# Substitutions in a nanobody directed at ribosomal protein uL11

The target was large ribosomal subunit protein uL11 from the Terrabacteria group.

Target sequence: MAKNKVTRVVKLQVRAGEASPATVGKDLGPLGINLMDFCRRYNAETEGRRGFVVPAEITVYEDRSFDLVTKMPTTASLLRHAAGLQAGSPRPGHQDAGSITREALREVARTKMPDLNTTDLAQAEKIIAGTARSMGLVIKD

Starting nanobody, numbered sequentially rather than by an antibody scheme: QLQLVESGGGLVQAGGSMRLSCAASRNIGIPEYGWHRQAPGKQRELVAKIIFKNPTYADSVKGRFTISRDNTKNTVYLQMNSLKVEDTAVYYCAAEPLRDGKEYWGQGTQVTVSS

This is the structural model for those sequences.
Amino acid sequence: MAKNKVTRVVKLQVRAGEASPATVGKDLGPLGINLMDFCRRYNAETEGRRGFVVPAEITVYEDRSFDLVTKMPTTASLLRHAAGLQAGSPRPGHQDAGSITREALREVARTKMPDLNTTDLAQAEKIIAGTARSMGLVIKD
Amino acid sequence: QLQLVESGGGLVQAGGSMRLSCAASRNIGIPEYGWHRQAPGKQRELVAKIIFKNPTYADSVKGRFTISRDNTKNTVYLQMNSLKVEDTAVYYCAAEPLRDGKEYWGQGTQVTVSS
Repeated sequence: MAKNKVTRVVKLQVRAGEASPATVGKDLGPLGINLMDFCRRYNAETEGRRGFVVPAEITVYEDRSFDLVTKMPTTASLLRHAAGLQAGSPRPGHQDAGSITREALREVARTKMPDLNTTDLAQAEKIIAGTARSMGLVIKD
Repeated sequence: QLQLVESGGGLVQAGGSMRLSCAASRNIGIPEYGWHRQAPGKQRELVAKIIFKNPTYADSVKGRFTISRDNTKNTVYLQMNSLKVEDTAVYYCAAEPLRDGKEYWGQGTQVTVSS
């Protein structure tokens, strides 16, 4: 099927491997795309990344077909995992009593740099550290 | 193109120890590394996996095997202690980088545990 005109581009955060009509239907149902097909493709593509929140970018076409691109896991989910926190824990932004090493923080920063619009690792580390502190993580040397 | 190369396998007596290594040909960000094994006539099974410093083990190897990684060398290790004859298998290294989600496999290394 030739793709003709893009009608919408939608970005959605979904837990890897856990897309279902119940979890994505509110955001994707109005688009008229095949929700079960989306869930099947998303879950298959992200199965190896379970435990993370993996954003989906959905490009919708006039004929109600769509393209799916999965992105790098969110910074928050990377930090939760690096700190050993359970992925199904309380809402993001709650005070998490966990800690993360400077080394792990730097690893997250290096990996997320393409998404941060900076080529300076020190600046990337500052950005990621800010996110960690906002989540209540203690940064240890 | 990412390549994984296992080393360290061989013959070992029951009760002995062995360390497997798997070197990735390049840095791949934050991968999930895994070790799998396949004994003759059996299905390949997960032995251990690790992302960051968070390992997960199959029940059959808990307490005996330890997975670890060295990011400066792009290498993941499997320390196998208290080896049993039933640990005999071809051991495969796998890596799944978080950015692309693709699964990469090594060619495998034979581990033989004799009684």

All structures and binding effects described here were predicted by computation, not measured.

## I51L/L98N

In the I51L/L98N mutant, the binder's predicted hold on the target was weaker. Binder Ile51, in CDR2, had rested against target Phe52. Binder Leu98, in CDR3, had packed against target Arg49, Phe52, Met72 and Pro73. The mutant could not be placed reliably, perhaps because polar asparagine suited this largely nonpolar patch poorly. The starting nanobody remained the working design.

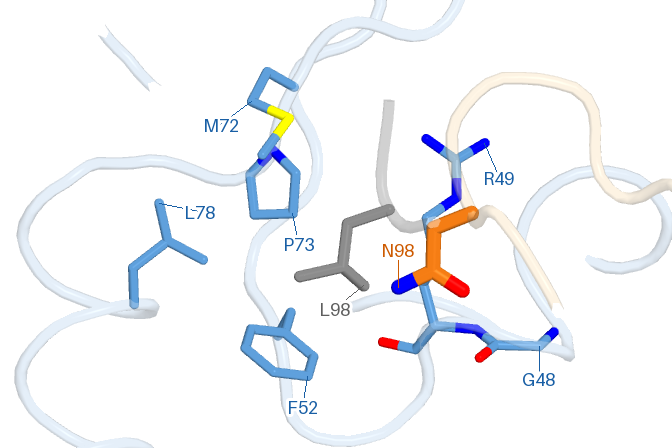
L98N overlaid on the earlier pose, with the old side chain gray, the new one orange and target residues, including Arg49, Phe52, Met72 and Pro73, blue. These views use one predicted model apiece and draw its polar contacts as dashes; some don't hold up in repeat predictions, and the text doesn't count them.

## I30H/R99M

When it came to I30H/R99M, modelled binding got worse. Binder Ile30, in CDR1, had lain against Glu107, Val108 and Thr111 on a target helix. Binder Arg99 had touched target Met72, hydrogen-bonded to the Thr111 backbone and formed a salt bridge with Asp115. Methionine could supply neither polar interaction, and histidine was more polar than isoleucine, so either may have contributed. No dependable pose emerged, and both were dropped.

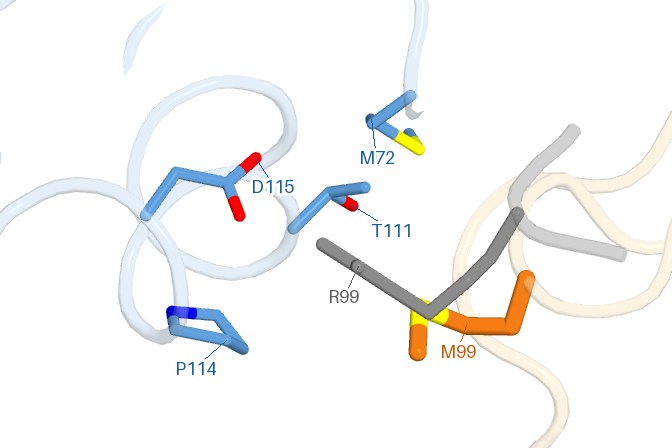
R99M overlaid on the earlier pose, near target Met72, Thr111 and Asp115.

## I51L/K53V

Per the model, I51L/K53V probably boosted affinity. Binder Lys53 had only grazed target Glu103, whereas valine packed against both Glu103 and Ala104, suggesting that a compact side chain suited this helix surface. Binder Leu51 kept the contact with target Phe52 and added His81. Elsewhere, binder Ile30 reached target Arg110, and the backbone of binder Arg99 bonded to target Arg49.

Both substitutions entered the working design. Since I51L was tolerated here, L98N became the likelier cause of the first mutant's decline.

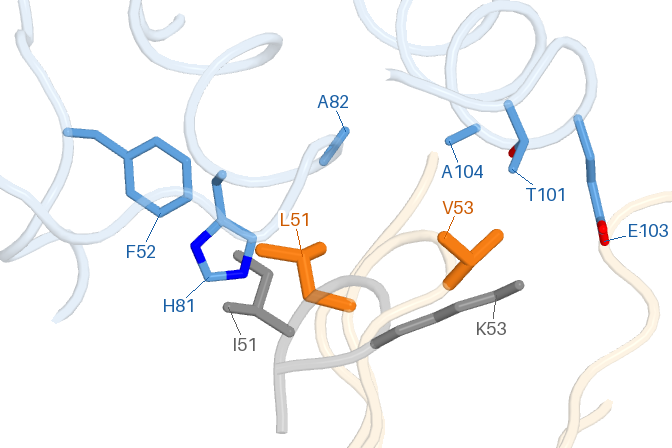
K53V and I51L beside target Phe52, His81, Glu103 and Ala104.

## L51F/G101A

With L51F/G101A, the binder's computed hold was much weaker. Binder Leu51 had packed against target Phe52 and His81, while Gly101 in CDR3 had brushed target Arg49. The aromatic ring may have crowded its site, but without a trustworthy pose this remained conjecture. Neither substitution was kept.

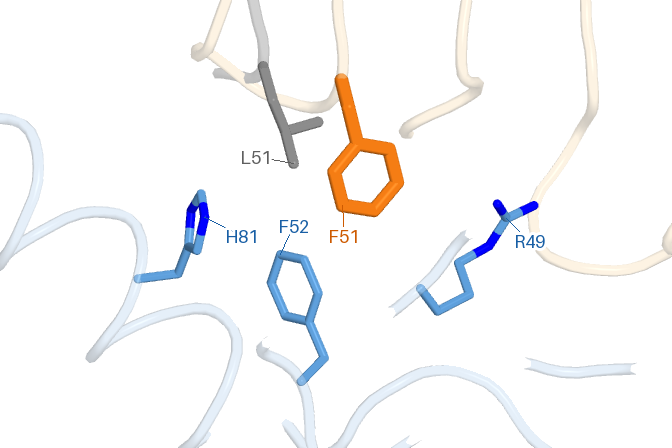
L51F beside target Arg49, Phe52 and His81.

## F52D/R99W

For F52D/R99W, predicted binding got far worse. The binder's own Phe52 had nestled among target Leu78, Ala82, Glu107 and Val108. Aspartate would have replaced that ring with a negative charge near Glu107, while tryptophan put a rigid bulk where binder Arg99 had met target Met72. The complex could not be modelled with confidence, and the working design stood.

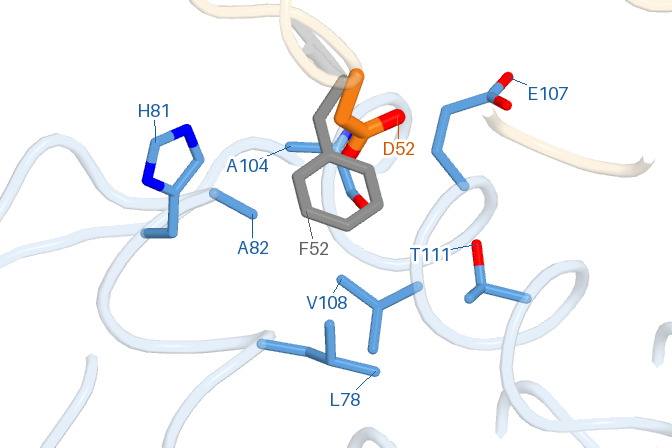
F52D overlaid on the earlier pose, among target Leu78, Ala82, Glu107 and Val108.

## V53F/R99K

According to the model, V53F/R99K probably lowered affinity sharply, and the pair was discarded. Phenylalanine may have been too large for the spot that binder Val53 occupied against target Glu103 and Ala104. Lysine preserved the charge of binder Arg99 but changed the shape presented to target Met72. No reliable pose was available to distinguish these explanations.

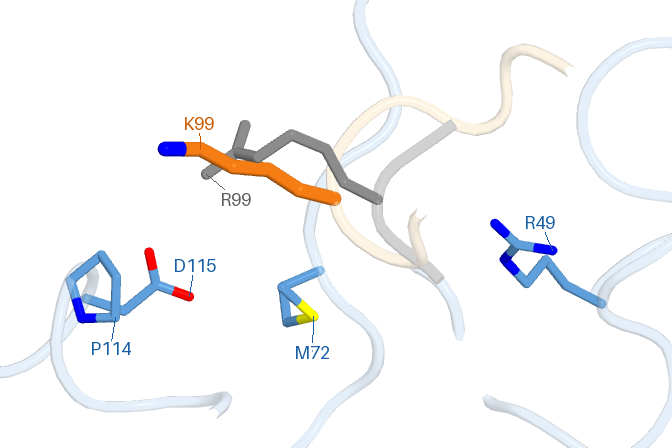
R99K near target Arg49, Met72, Pro114 and Asp115.

## L98D/G101W

In the L98D/G101W mutant, the expected hold was far weaker, with no clear binding arrangement. Binder Leu98 had covered target Phe52 and Pro73, where burying a carboxylate would presumably be costly. Tryptophan also demanded far more room than binder Gly101 had needed near target Arg49. The working design was unchanged.

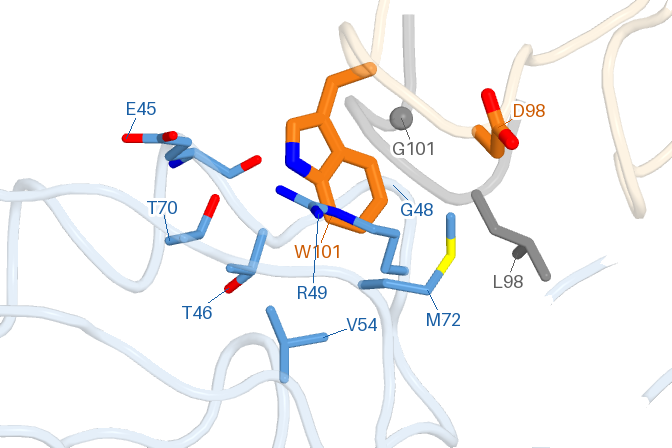
L98D and G101W overlaid on the earlier pose, near target Glu45, Gly48, Arg49 and Met72.

## E96K/G101N

When it came to E96K/G101N, modelled binding got better. Where glycine had merely skimmed target Arg49, binder Asn101 hydrogen-bonded to the backbone of target Ala44 and Gly48 and packed against Glu45. An amide can both donate and accept hydrogen bonds, which plausibly suited this junction of helix and loop.

Binder Lys96 made less contact with target Gly48 than glutamate had, and binder Asn54 lost its bond to the target His81 backbone. The contacts therefore pointed toward Asn101, although its effect was not isolated. Both substitutions were carried forward.

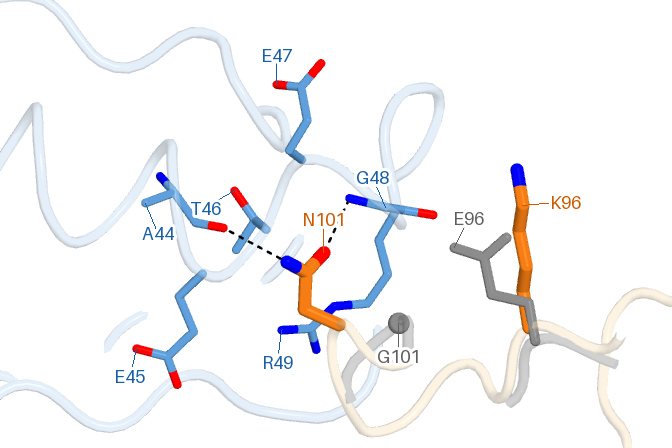
G101N and E96K beside target Ala44, Glu45, Gly48 and Arg49.

## I30L/F52L

Per the model, I30L/F52L probably reduced affinity greatly. Binder Ile30 had touched target Arg110 and Thr111, and binder Phe52 had spanned target Leu78, His81, Ala82, Glu107, Val108 and Thr111. Both replacements were hydrophobic, yet no convincing pose resulted, suggesting that shape mattered at one or both sites. Neither was adopted.

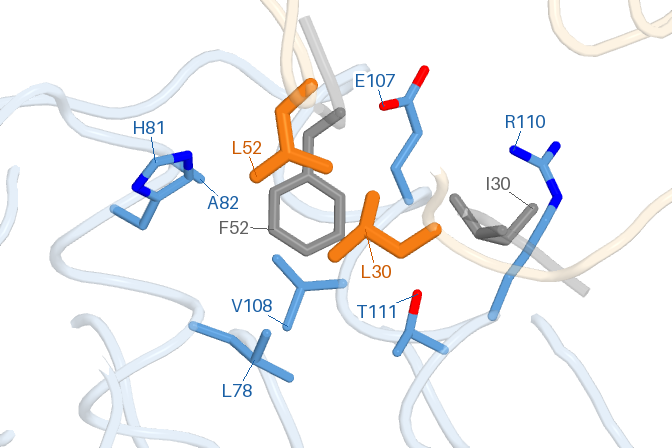
F52L and I30L among target Leu78, His81, Val108, Arg110 and Thr111.

## L51N/V53R

With L51N/V53R, the binder's predicted grip was much weaker and its placement uncertain. Binder Leu51 had offered nonpolar surface to target Phe52 and His81, as had binder Val53 to target Glu103 and Ala104. Any attraction between arginine and the nearby glutamate apparently failed to compensate for disturbing that packing. The working design was retained.

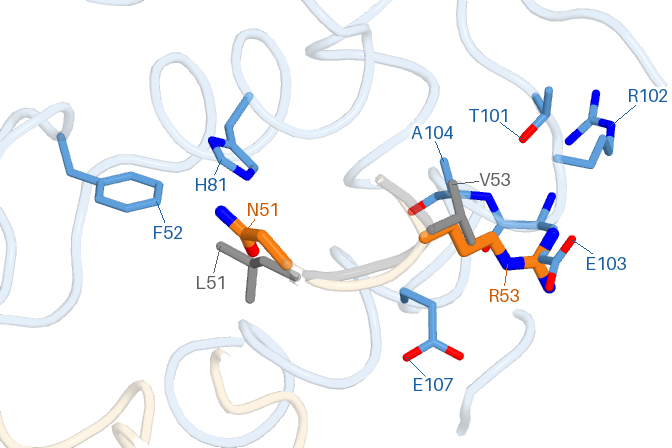
L51N and V53R overlaid on the earlier pose, near target Phe52, His81, Glu103 and Ala104.

## N54W/D100E

For N54W/D100E, computed binding got far worse, and the mutant was set aside without a credible pose. Binder Asn54 had made only glancing contact with target His81 and Ala82, as had binder Asp100 with target Arg49. These slight contacts did not explain the loss, though tryptophan may have lacked room.

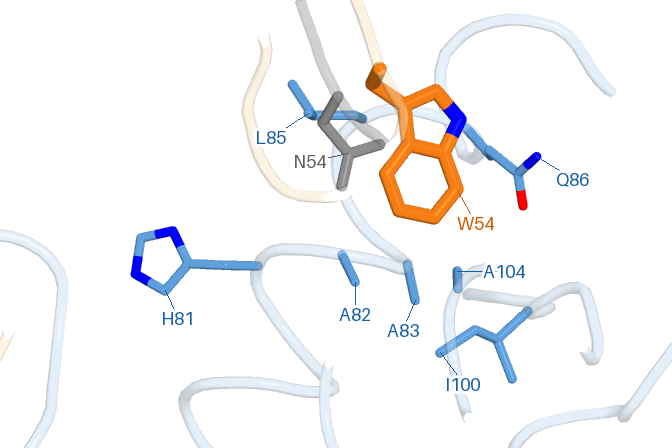
N54W near target His81, Ala82 and Leu85.

## L98I/N101S

The model indicated that L98I/N101S probably lowered affinity. Binder Leu98 had packed against target Phe52, Met72 and Pro73 and bonded through its backbone to Arg49. In the mutant the pose shifted, and Ile98 lay against target Ala104 instead. Binder Ser101 found no steady partner, forfeiting the bonds to target Ala44 and Gly48.

Binder Phe52 gained contact with target Phe52, while binder Ile30 left target Thr111. Altered branching at 98 or shorter reach at 101 may have dislodged CDR3. Neither substitution was kept.

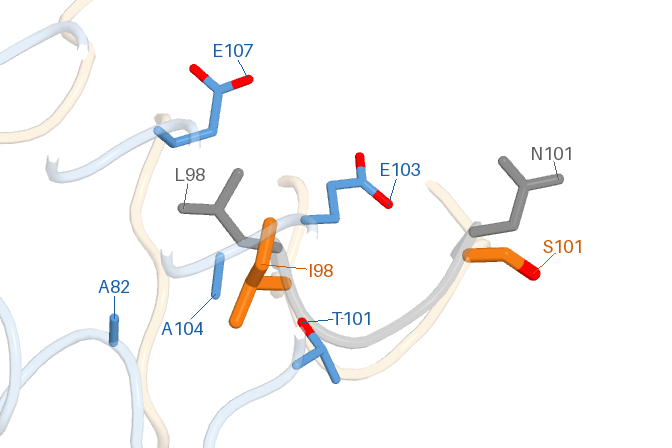
L98I and N101S, with the old binder overlaid on the new pose, near target Glu103, Ala104 and Glu107.

## L51M/L98Y

In the L51M/L98Y mutant, the modelled hold was far weaker. Both binder leucines had touched target Phe52, with Leu51 also reaching target His81 and Leu98 reaching target Met72 and Pro73. Flexible methionine or the larger tyrosine may have spoiled this fit, though no reliable pose showed how. The working design stayed as it was.

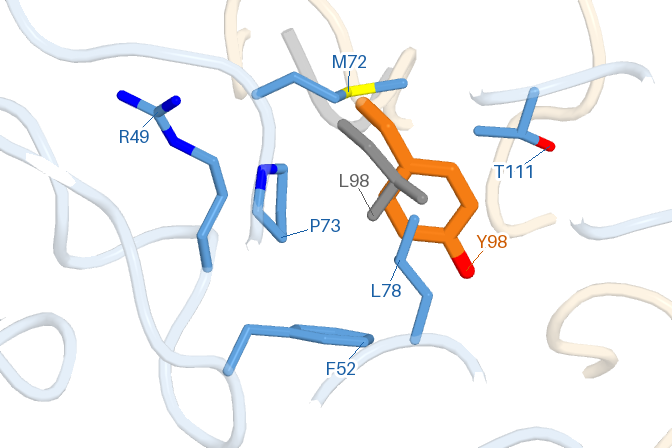
L98Y overlaid on the earlier pose, near target Arg49, Phe52, Met72 and Pro73.

## L51I/D100T

When it came to L51I/D100T, predicted binding got much better. Direct contacts did not explain this: the restored binder Ile51 only grazed target Phe52 and His81, where leucine had packed, and binder Thr100 touched target Arg49 as lightly as aspartate had.

The gains appeared nearby. Binder Asn54 recovered its bond to the target His81 backbone, binder Leu98 packed against target Arg49, and binder Pro31 replaced Ile30 against target Thr111. One or both substitutions may thus have helped position the loops. Both joined the working design.

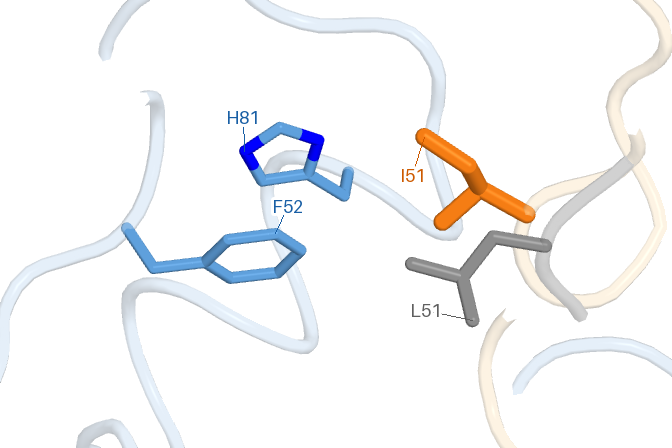
L51I beside target Phe52 and His81.

## N54T/N101H

Per the model, N54T/N101H probably cut affinity severely. Binder Asn54 had bonded to the backbone of target His81 and Ala82, whereas threonine made no lasting contact. Binder Asn101 had bonded to the backbone of target Ala44, Glu45 and Gly48, whereas histidine bonded to Thr70 instead. Polarity alone seemed an inadequate substitute for asparagine's geometry, and both asparagines were retained.

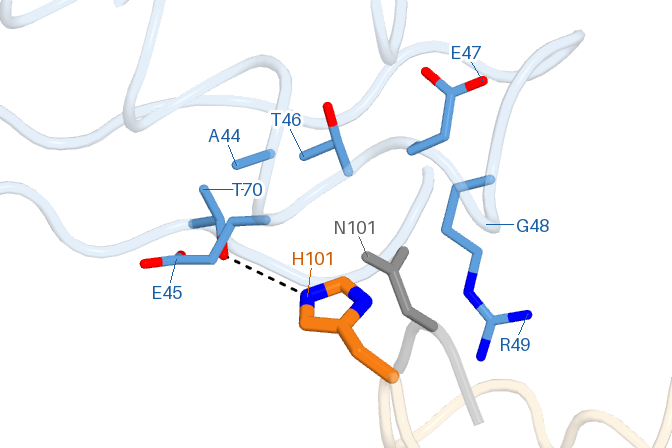
N101H near target Ala44, Glu45, Gly48 and Thr70.

## F52D/N54A

With F52D/N54A, the binder's expected hold was much weaker, and no well-defined pose remained. Aspartate removed the ring that had packed against target Leu78, His81, Ala82, Glu107 and Val108, and alanine removed the amide bonded to the His81 and Ala82 backbone. Either loss could have loosened CDR2. The pair was rejected.

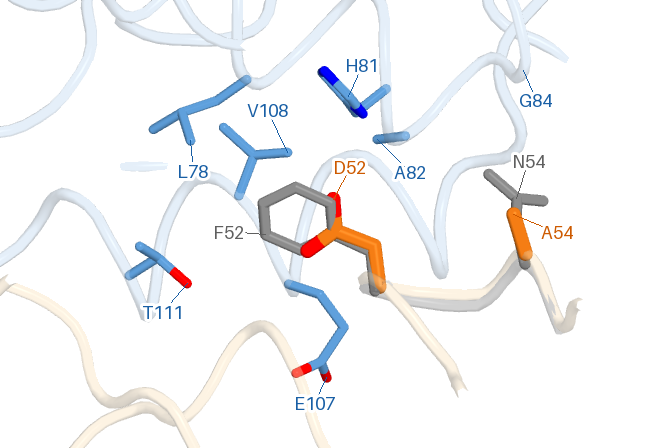
F52D and N54A overlaid on the earlier pose, among target Leu78, His81, Ala82 and Glu107.

## V53T/T100Y

For V53T/T100Y, modelled binding got far worse. Local contacts offered no explanation, since binder Thr53 still packed against target Glu103 and Ala104, and binder Tyr100 still only brushed target Arg49. However, binder Leu98 lost its packing against target Arg49, and binder Arg99 lost its bond to the target Thr111 backbone, hinting at a disturbed CDR3. Neither substitution was carried forward.

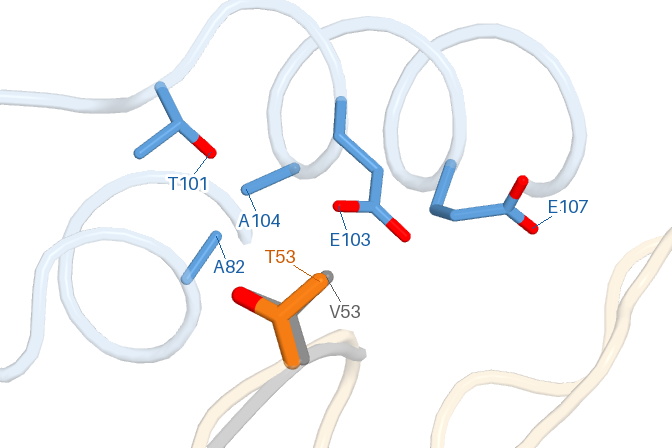
V53T beside target Glu103, Ala104 and Glu107.

## K53V/E96K/D100T/G101N

The best design overall was the one produced by L51I/D100T. It differed from the start by K53V/E96K/D100T/G101N and was predicted to bind far better, with moderate confidence in its modelled interface.

Final sequence: QLQLVESGGGLVQAGGSMRLSCAASRNIGIPEYGWHRQAPGKQRELVAKIIFVNPTYADSVKGRFTISRDNTKNTVYLQMNSLKVEDTAVYYCAAKPLRTNKEYWGQGTQVTVSS

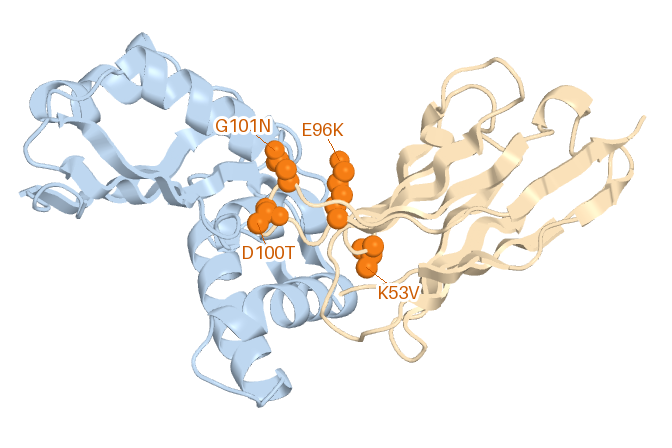
The final complex, with the target pale blue, the binder pale orange and the side chains of K53V/E96K/D100T/G101N as orange spheres.

## What the predictions favored against uL11

The predictions favored two nonpolar anchors on the binder: an aromatic Phe52 against target Leu78, His81, Ala82, Glu107 and Val108, and Leu98 against target Arg49, Phe52 and Pro73. Beside them, the better designs carried a compact Val53 against target Glu103 and Ala104, and isoleucine or leucine at 51.

Polar contacts surrounded this core. Binder Asn54 bonded to the target backbone at His81 and Ala82, and binder Asn101 did so at Ala44, Glu45 and Gly48. Binder Arg99 paired with target Asp115 and bonded to Thr111, which binder Gly29 and Pro31 also contacted, while framework Asn71 bonded to target Glu107. Binder Lys96 and Thr100 accompanied improvements but had little direct contact.

The predictions argued against charged or polar replacements for the anchors, bulky rings at binder positions 51, 53, 54 and 98 to 101, and removal of the backbone-binding amides. Even conservative pairs such as I30L/F52L fared badly. Because every mutant carried two substitutions, each preference for a single position remained an inference.